# Changes to a minibinder against an ArsR-type helix-turn-helix protein

The target was an HTH arsR-type domain-containing protein from Bacillota.

Target sequence: MSEAICDIRCFDSEKVETVQAELAAHNTFAISQLFKVLSDERRFKILYALTKQEQLCVCDLALIIGASVATTSHHLRALSKLSILTHEKVGKMVYYQLDNPVIEQLVLDAVAPEKEVVTYG

Starting binder sequence: GLKELIEFLEEVAEDDDDEDVEFALVFQAVMEEMEEDDEELQKLKERLTKAYDSGEFSKDLVREIVSTLERKAQ

Modelled complex:
């Protein structure tokens, strides 16, 4: 029977329990998934385009992001299943819209001049 | 490419979500990306076009397209 090797008290149990309780008040998994959505460059370009245009069809988005219609459709389906996008069929065309205020704000913040995460011009 | 088209069509064939939108996406992907230099593929595109024009989604047709594309990719 092995003893617990953590009998050296190098942590503050009250701080640990306090933060654990605060974390439990949030859906930390869902929050982390929002950031994973943004980590894909093609998904980011789709989301950015939809902050600039009220709606775009799959062919518009494919041209904008430089990808095949199949690849673009895959991303659009994934984003719709996450409730980040909505869609509307108008005649035989399908248009997508951004419908997630948290994601919209994250995208806008990421490209703001003082918060841009890519190299400066 | 062809592998990405096959993977997308497989995803749609296995999924039950929002058939009208799924079918529109399948139609656009097949029409833009599937080659027509084969009589079998041309006939599949014609069948898909007729199904799309009538508004009737057919996952069986999507599965047939996937199977055909997989055979030709060998």
């Amino acid at each position: 029977m092995s003893e617990a090797i953590c009998d050296i008290r190098c942590f503050d149990s009250e701080k640990v329990e306090t933060v654990q309780a605060e974390l439990a008040a949030h859906n930390t998994f869902a929050i982390s998934q929002l950031f994973k959505v943004l980590s894909d460059e093609r998904r980011f370009k789709i989301l950015y385009a939809l902050t600039k245009q009220e709606q775009l069809c799959v062919c518009d988005l494919a041209l904008i992001i430089g990808a095949s219609v199949a690849t673009t459709s895959h991303h659009l389906r994934a984003l719709s299943k996450l409730s980040i996008l909505t869609h509307e069929k108008v005649g035989k065309m399908v248009y997508y819209q951004l419908d997630n205020p948290v994601i919209e704000q994250l995208v806008l913040d990421a490209v703001a001049p003082e918060k841009e995460v890519v190299t400066y011009g | 490419g062809l592998k990405e088209l096959i993977e997308f069509l497989e995803e749609v064939a296995e999924d039950d979500d929002d058939e009208d939108v799924e079918f529109a996406l399948v139609f656009q992907a097949v029409m833009e990306e599937m080659e027509e230099d084969d009589e079998e593929l041309q006939k599949l595109k014609e069948r898909l076009t007729k199904a799309y024009d009538s508004g009737e989604f057919s996952k069986d047709l999507v599965r047939e397209i996937v199977s055909t594309l997989e055979r030709k990719a060998q």

All structures and binding outcomes here are predictions from computer models, and none was measured.

## Q28H

Q28, in the binder's second helix, rested against target V58. One would expect the Q28H mutant to bind more tightly than the starting design. The histidine lay against target C59 and M93 and hydrogen-bonded to the backbone of K92. A ring offering both a flat face and a polar nitrogen probably suited this mixed surface, although binder E4 lost its hydrogen bonds to target S68 and T71. This mutant became the parent, the design that later changes were made on and compared with.

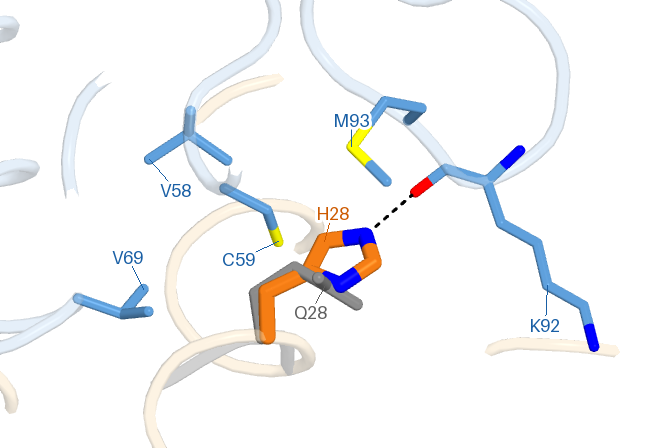
Q28H near target V58, C59, V69, K92 and M93, with the old side chain gray, the new one orange and target residues blue. The close-ups each come from a single predicted structure, whose polar contacts are dashed; the text follows the consensus of the predictions, so the two can differ.

## E22K, H28Y and E32I

Along helix 2, E22 formed a salt bridge with target R77, H28 met target C59, M93 and K92, and E32 touched target V69. Together, E22K, H28Y and E32I sharply reduced predicted binding. The mutant could not be placed reliably on the target. A lysine facing R77 may have turned attraction into repulsion, but the other changes could also have contributed.

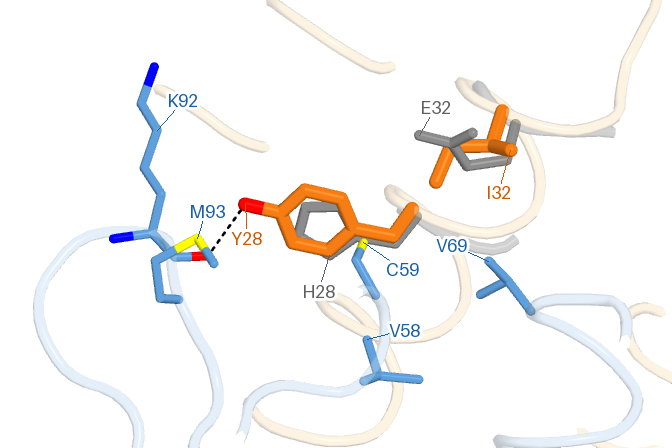
H28Y and E32I with target V58, C59, V69, K92 and M93.

## V12Y, A29W and E32I

V12 in helix 1 only grazed target R77, while A29 sat against target V69 and A70, and E32 against V69. I read the prediction for V12Y, A29W and E32I as a large loss for binding. No dependable complex emerged. Tryptophan may have been too large for a spot where alanine already reached the target helix, though it was not tested alone.

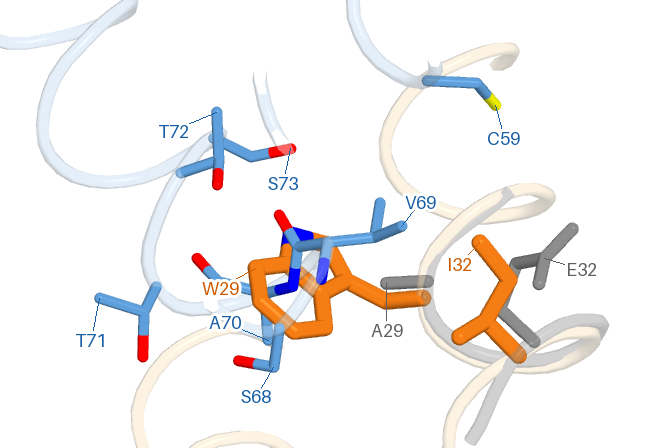
A29W and E32I, overlaid on the parent's pose, with target C59 and S68 through S73.

## V12M

The parent's V12 was still at the fringe of target R77. The V12M mutant would be expected to bind more weakly. Methionine made fuller contact with R77, and binder E33 regained a contact with target V69, so the contacts did not explain the loss. The parent kept its valine.

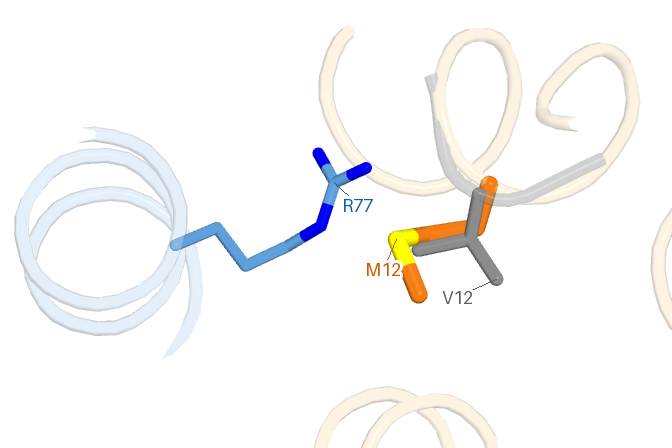
V12M beside target R77.

## D20W, E32K and Y52V

D20 brushed target K89 and E32 touched target V69. Y52, in helix 3, lay against target K89 and K92 and hydrogen-bonded to the K92 backbone. The modelled effect of D20W, E32K and Y52V was to reduce binding severely. The binder's position became uncertain. Valine lacks tyrosine's reach and hydroxyl, and removing two acids probably suited this basic surface poorly, but these effects could not be separated.

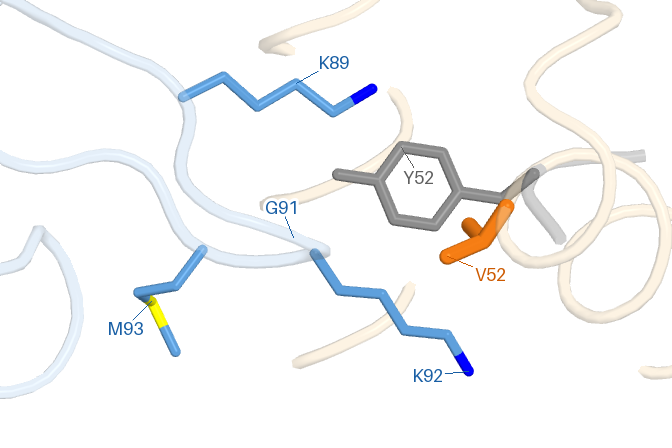
Y52V, superimposed on the parent's pose, with target K89, G91, K92 and M93.

## E11Y and E33Q

E11 hydrogen-bonded to target H74 and formed a salt bridge with R77. E33 touched target S68 and hydrogen-bonded to the backbone of V69 and A70. As I saw it, E11Y with E33Q was a major predicted loss. Y11 still leaned on H74 but made neither polar interaction, and Q33 had no lasting target contact. Both carboxylates plausibly mattered, one pairing with arginine and the other accepting hydrogen bonds from the exposed backbone amides at the start of a target helix.

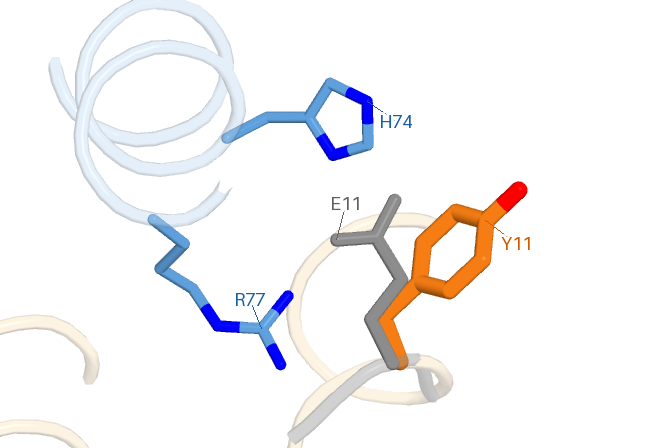
E11Y next to target H74 and R77.

## D20E and E22D

In helix 2, D20 scarcely reached target K89, and E22 was paired with target R77. One would expect the mutant with D20E and E22D to bind more tightly than the parent. The longer E20 lay along K89 and formed a salt bridge, while the shorter D22 kept its bridge and nestled against R77. Binder E4 also recovered its hydrogen bonds to target S68 and T71. The charges were unchanged, so the gain probably came from better placement of one or both acids. Both changes were carried forward.

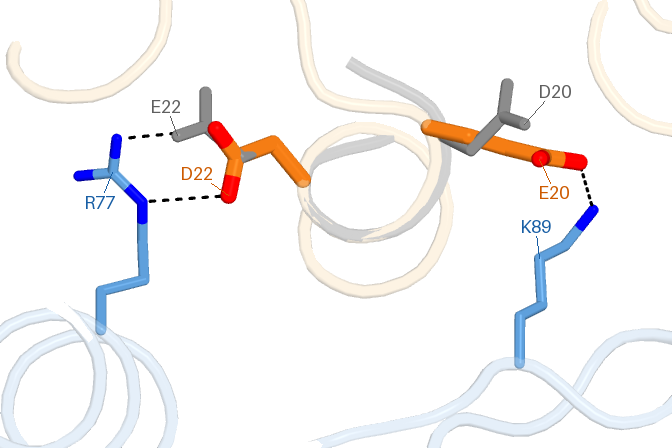
E22D and D20E with target R77 and K89.

## V21Y, A29I and Y52L

V21 rested on the target's strand residues H87 and V94, A29 touched target A70, and Y52 contacted target K89 and K92. What V21Y, A29I and Y52L did to computed binding was to weaken it greatly. The model found no convincing arrangement. Crowding at 21 or 29 and loss of the tyrosine hydrogen bond were all possible causes.

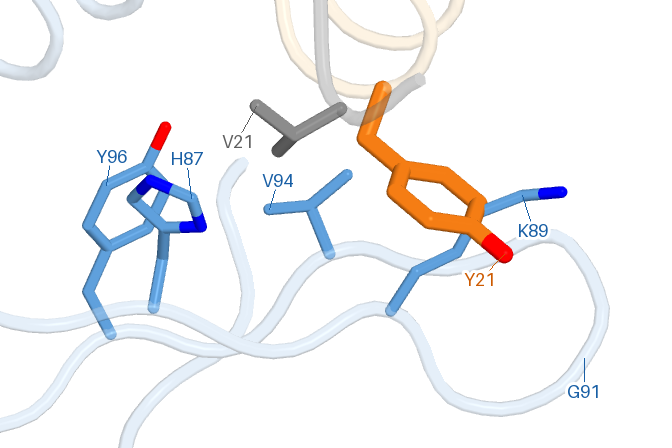
V21Y, laid over the parent's pose, with target H87, K89, G91, V94 and Y96.

## F8A and E20M

F8 in helix 1 spanned target A70, S73, H74 and R77, and E20 paired with target K89. I took F8A with E20M to be a heavy loss for predicted binding. The mutant had no trustworthy docked position. Alanine could hardly cover the same stretch of helix as the ring, and methionine could not form a salt bridge, so two separate attachments were probably weakened.

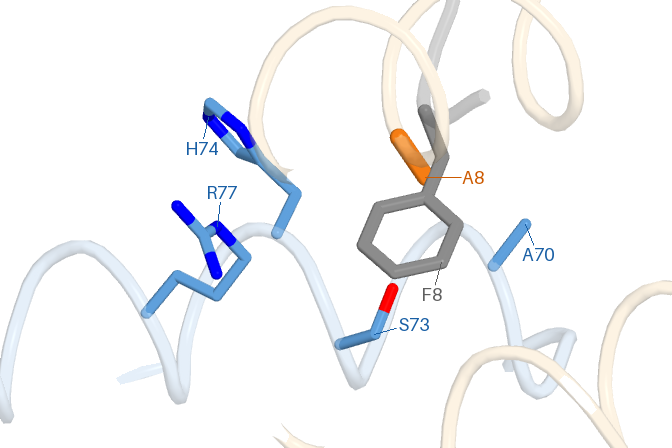
F8A facing target A70, S73, H74 and R77.

## V12I, A29L and D53N

V12 now lay against target R77, A29 against target A70, and D53 in helix 3 formed a salt bridge with target K92. The mutant with V12I, A29L and D53N would be expected to bind far more weakly. Its placement was unreliable. Extra bulk at 12 or 29 may have held the helices apart, and asparagine removed the charge facing K92.

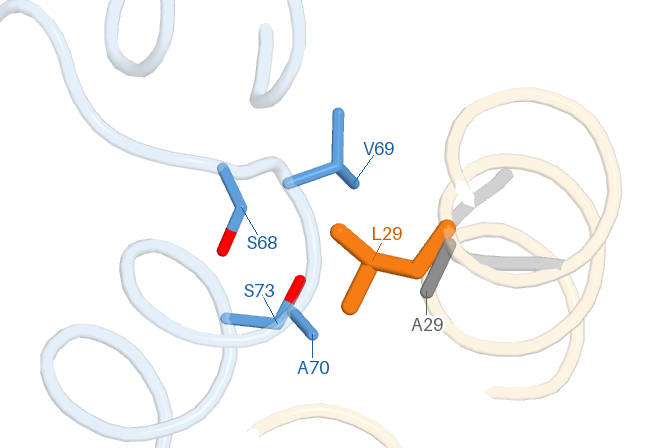
A29L, mapped onto the parent's pose, with target S68, V69, A70 and S73.

## E20D, H28Q and E56D

E20 paired with target K89, and H28 met target V58, M93 and the K92 backbone. E56, in a binder loop, had no persistent target contact. E20D, H28Q and E56D did essentially nothing to predicted binding. D20 let go of K89, Q28 touched target V58, C59 and V69, and D56 remained unengaged. With D22 present, E20 and H28 therefore seemed dispensable, perhaps because glutamine found other contacts. The parent was retained.

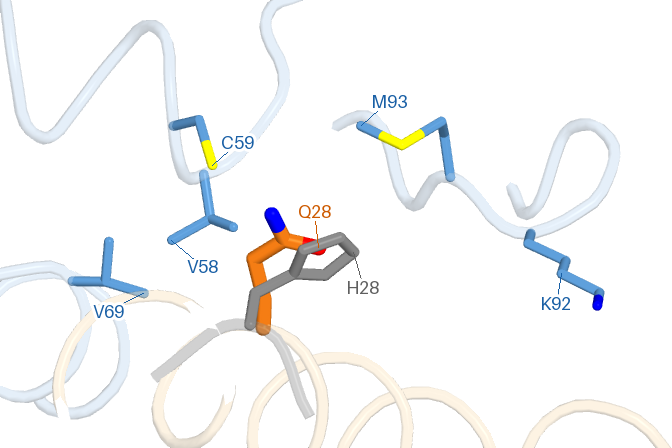
H28Q among target V58, C59, V69, K92 and M93.

## E4D, E33D and L44I

E4 hydrogen-bonded to target S68 and T71. E33 sat against target S68, V69 and A70, bonding to the backbone of the latter two, and L44 in helix 3 had no regular target contact. In my reading, E4D, E33D and L44I were a predicted gain for binding. D4 kept only the T71 bond, D33 kept both backbone bonds, and I44 stayed off the interface. These residues gained no contacts to explain the result, though a shorter acid at 33 might cap the target helix with less loss of flexibility. This mutant became the parent.

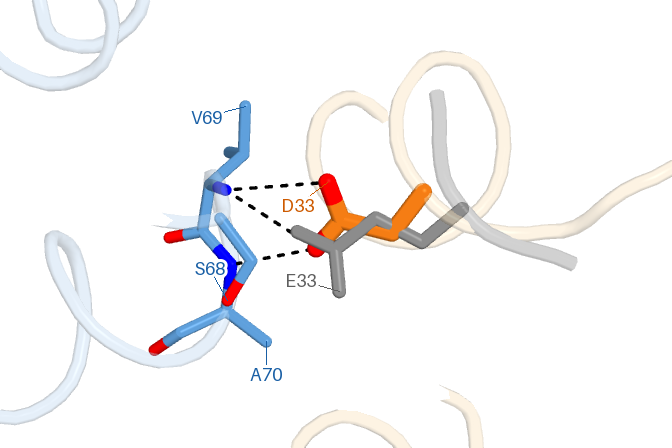
E33D with target S68, V69 and A70.

## L41I

L41 in helix 3 made no sustained contact with the target. One would expect the L41I mutant to bind about as tightly as the parent. Isoleucine did not engage the target either, and this conservative swap probably left the binding face undisturbed. It was not kept.

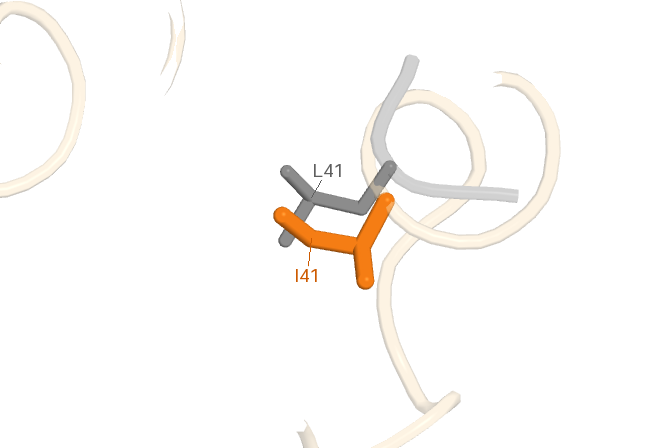
L41I, with no target residue near enough to be drawn.

## D4E, V21I and E32N

D4 hydrogen-bonded to target T71, V21 touched target H87 and V94, and E32 touched target V69. The computed effect of D4E, V21I and E32N on binding was negligible. E4 added a bond to target S68, I21 also reached target K89, and N32 stayed against V69. These positions appeared to tolerate modest changes, but the extra contacts brought no evident benefit and the parent stood.

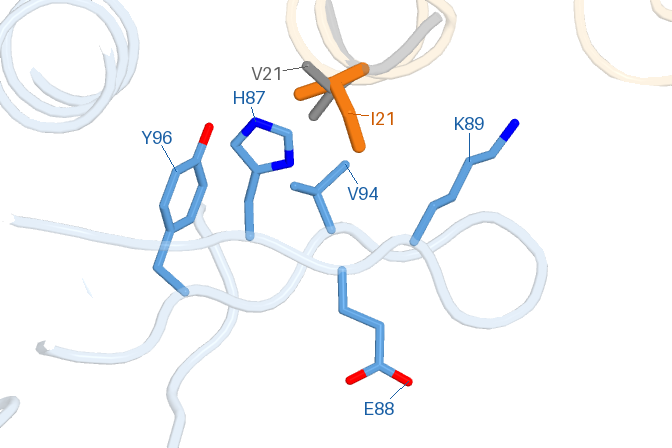
V21I with target H87, E88, K89, V94 and Y96.

## D4E and E36D

D4 again began with its bond to target T71, while E36, in a binder loop, had no stable target contact. I saw D4E with E36D as a non-event for predicted binding. E4 bonded to both target S68 and T71, and D36 stayed clear. Either acid seemed to serve at position 4, suggesting that the earlier three-change gain owed more to E33D or L44I. Neither D4E nor E36D was adopted.

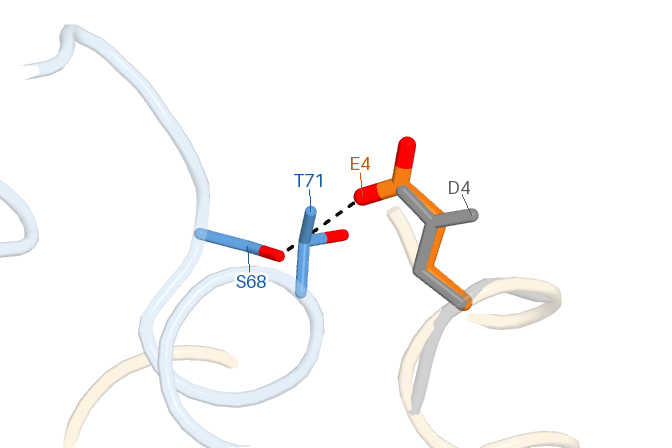
D4E beside target S68 and T71.

## F8L and A29L

F8 covered target A70, S73, H74 and R77, and A29 sat close against V69 and A70. The mutant with F8L and A29L would be expected to bind much more weakly. No credible complex was obtained. Leucine may have been too small to replace the ring at 8, too large for the gap at 29, or both. The parent was unchanged.

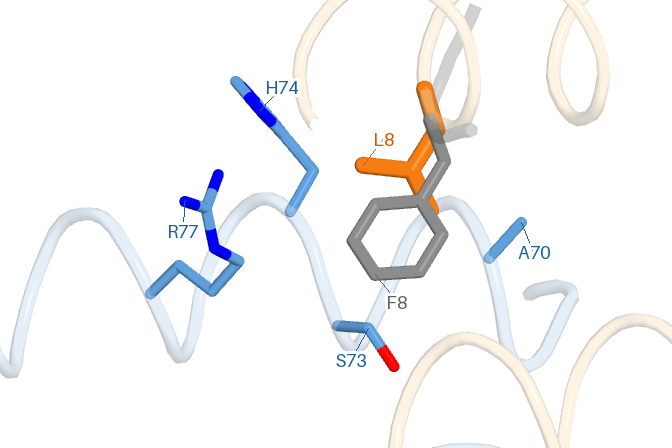
F8L, overlaid on the parent's pose, with target A70, S73, H74 and R77.

## The best design and what the target favors

The best design carried E4D, D20E, E22D, Q28H, E33D and L44I. It had a confidently modelled interface and was predicted to bind far better than the start.

Final binder sequence: GLKDLIEFLEEVAEDDDDEEVDFALVFHAVMEDMEEDDEELQKIKERLTKAYDSGEFSKDLVREIVSTLERKAQ

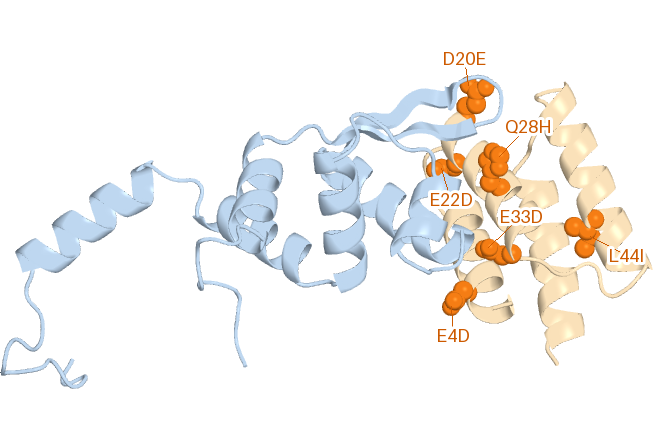
The whole final complex, with the target pale blue, the binder pale orange and side chains that differ from the start as orange spheres.

The predictions favored a compact nonpolar center surrounded by acids. Binder F8 covered the target helix from A70 to R77, A29 fitted against V69 and A70, and V21 and L25 reached target V94. Binder E11, D15 and D22 converged on target R77, with D15 also meeting K81, while E20 and D53 paired with target K89 and K92. Binder D33 bonded to the backbone of target V69 and A70, and H28 and Y52 to that of K92. Either acid served at 4, and histidine's advantage at 28 appeared to depend on the other residues present.

The predictions argued against enlarging binder V12 or A29, replacing the aromatic rings at 8 and 52, or removing the negative charge at 11, 20, 22, 33 or 53. Only V12M among these was tested alone, so the rest are inferences from combined changes. Overall, the models favored adjusting the length of acidic side chains while keeping their charge, over adding bulk to the interface.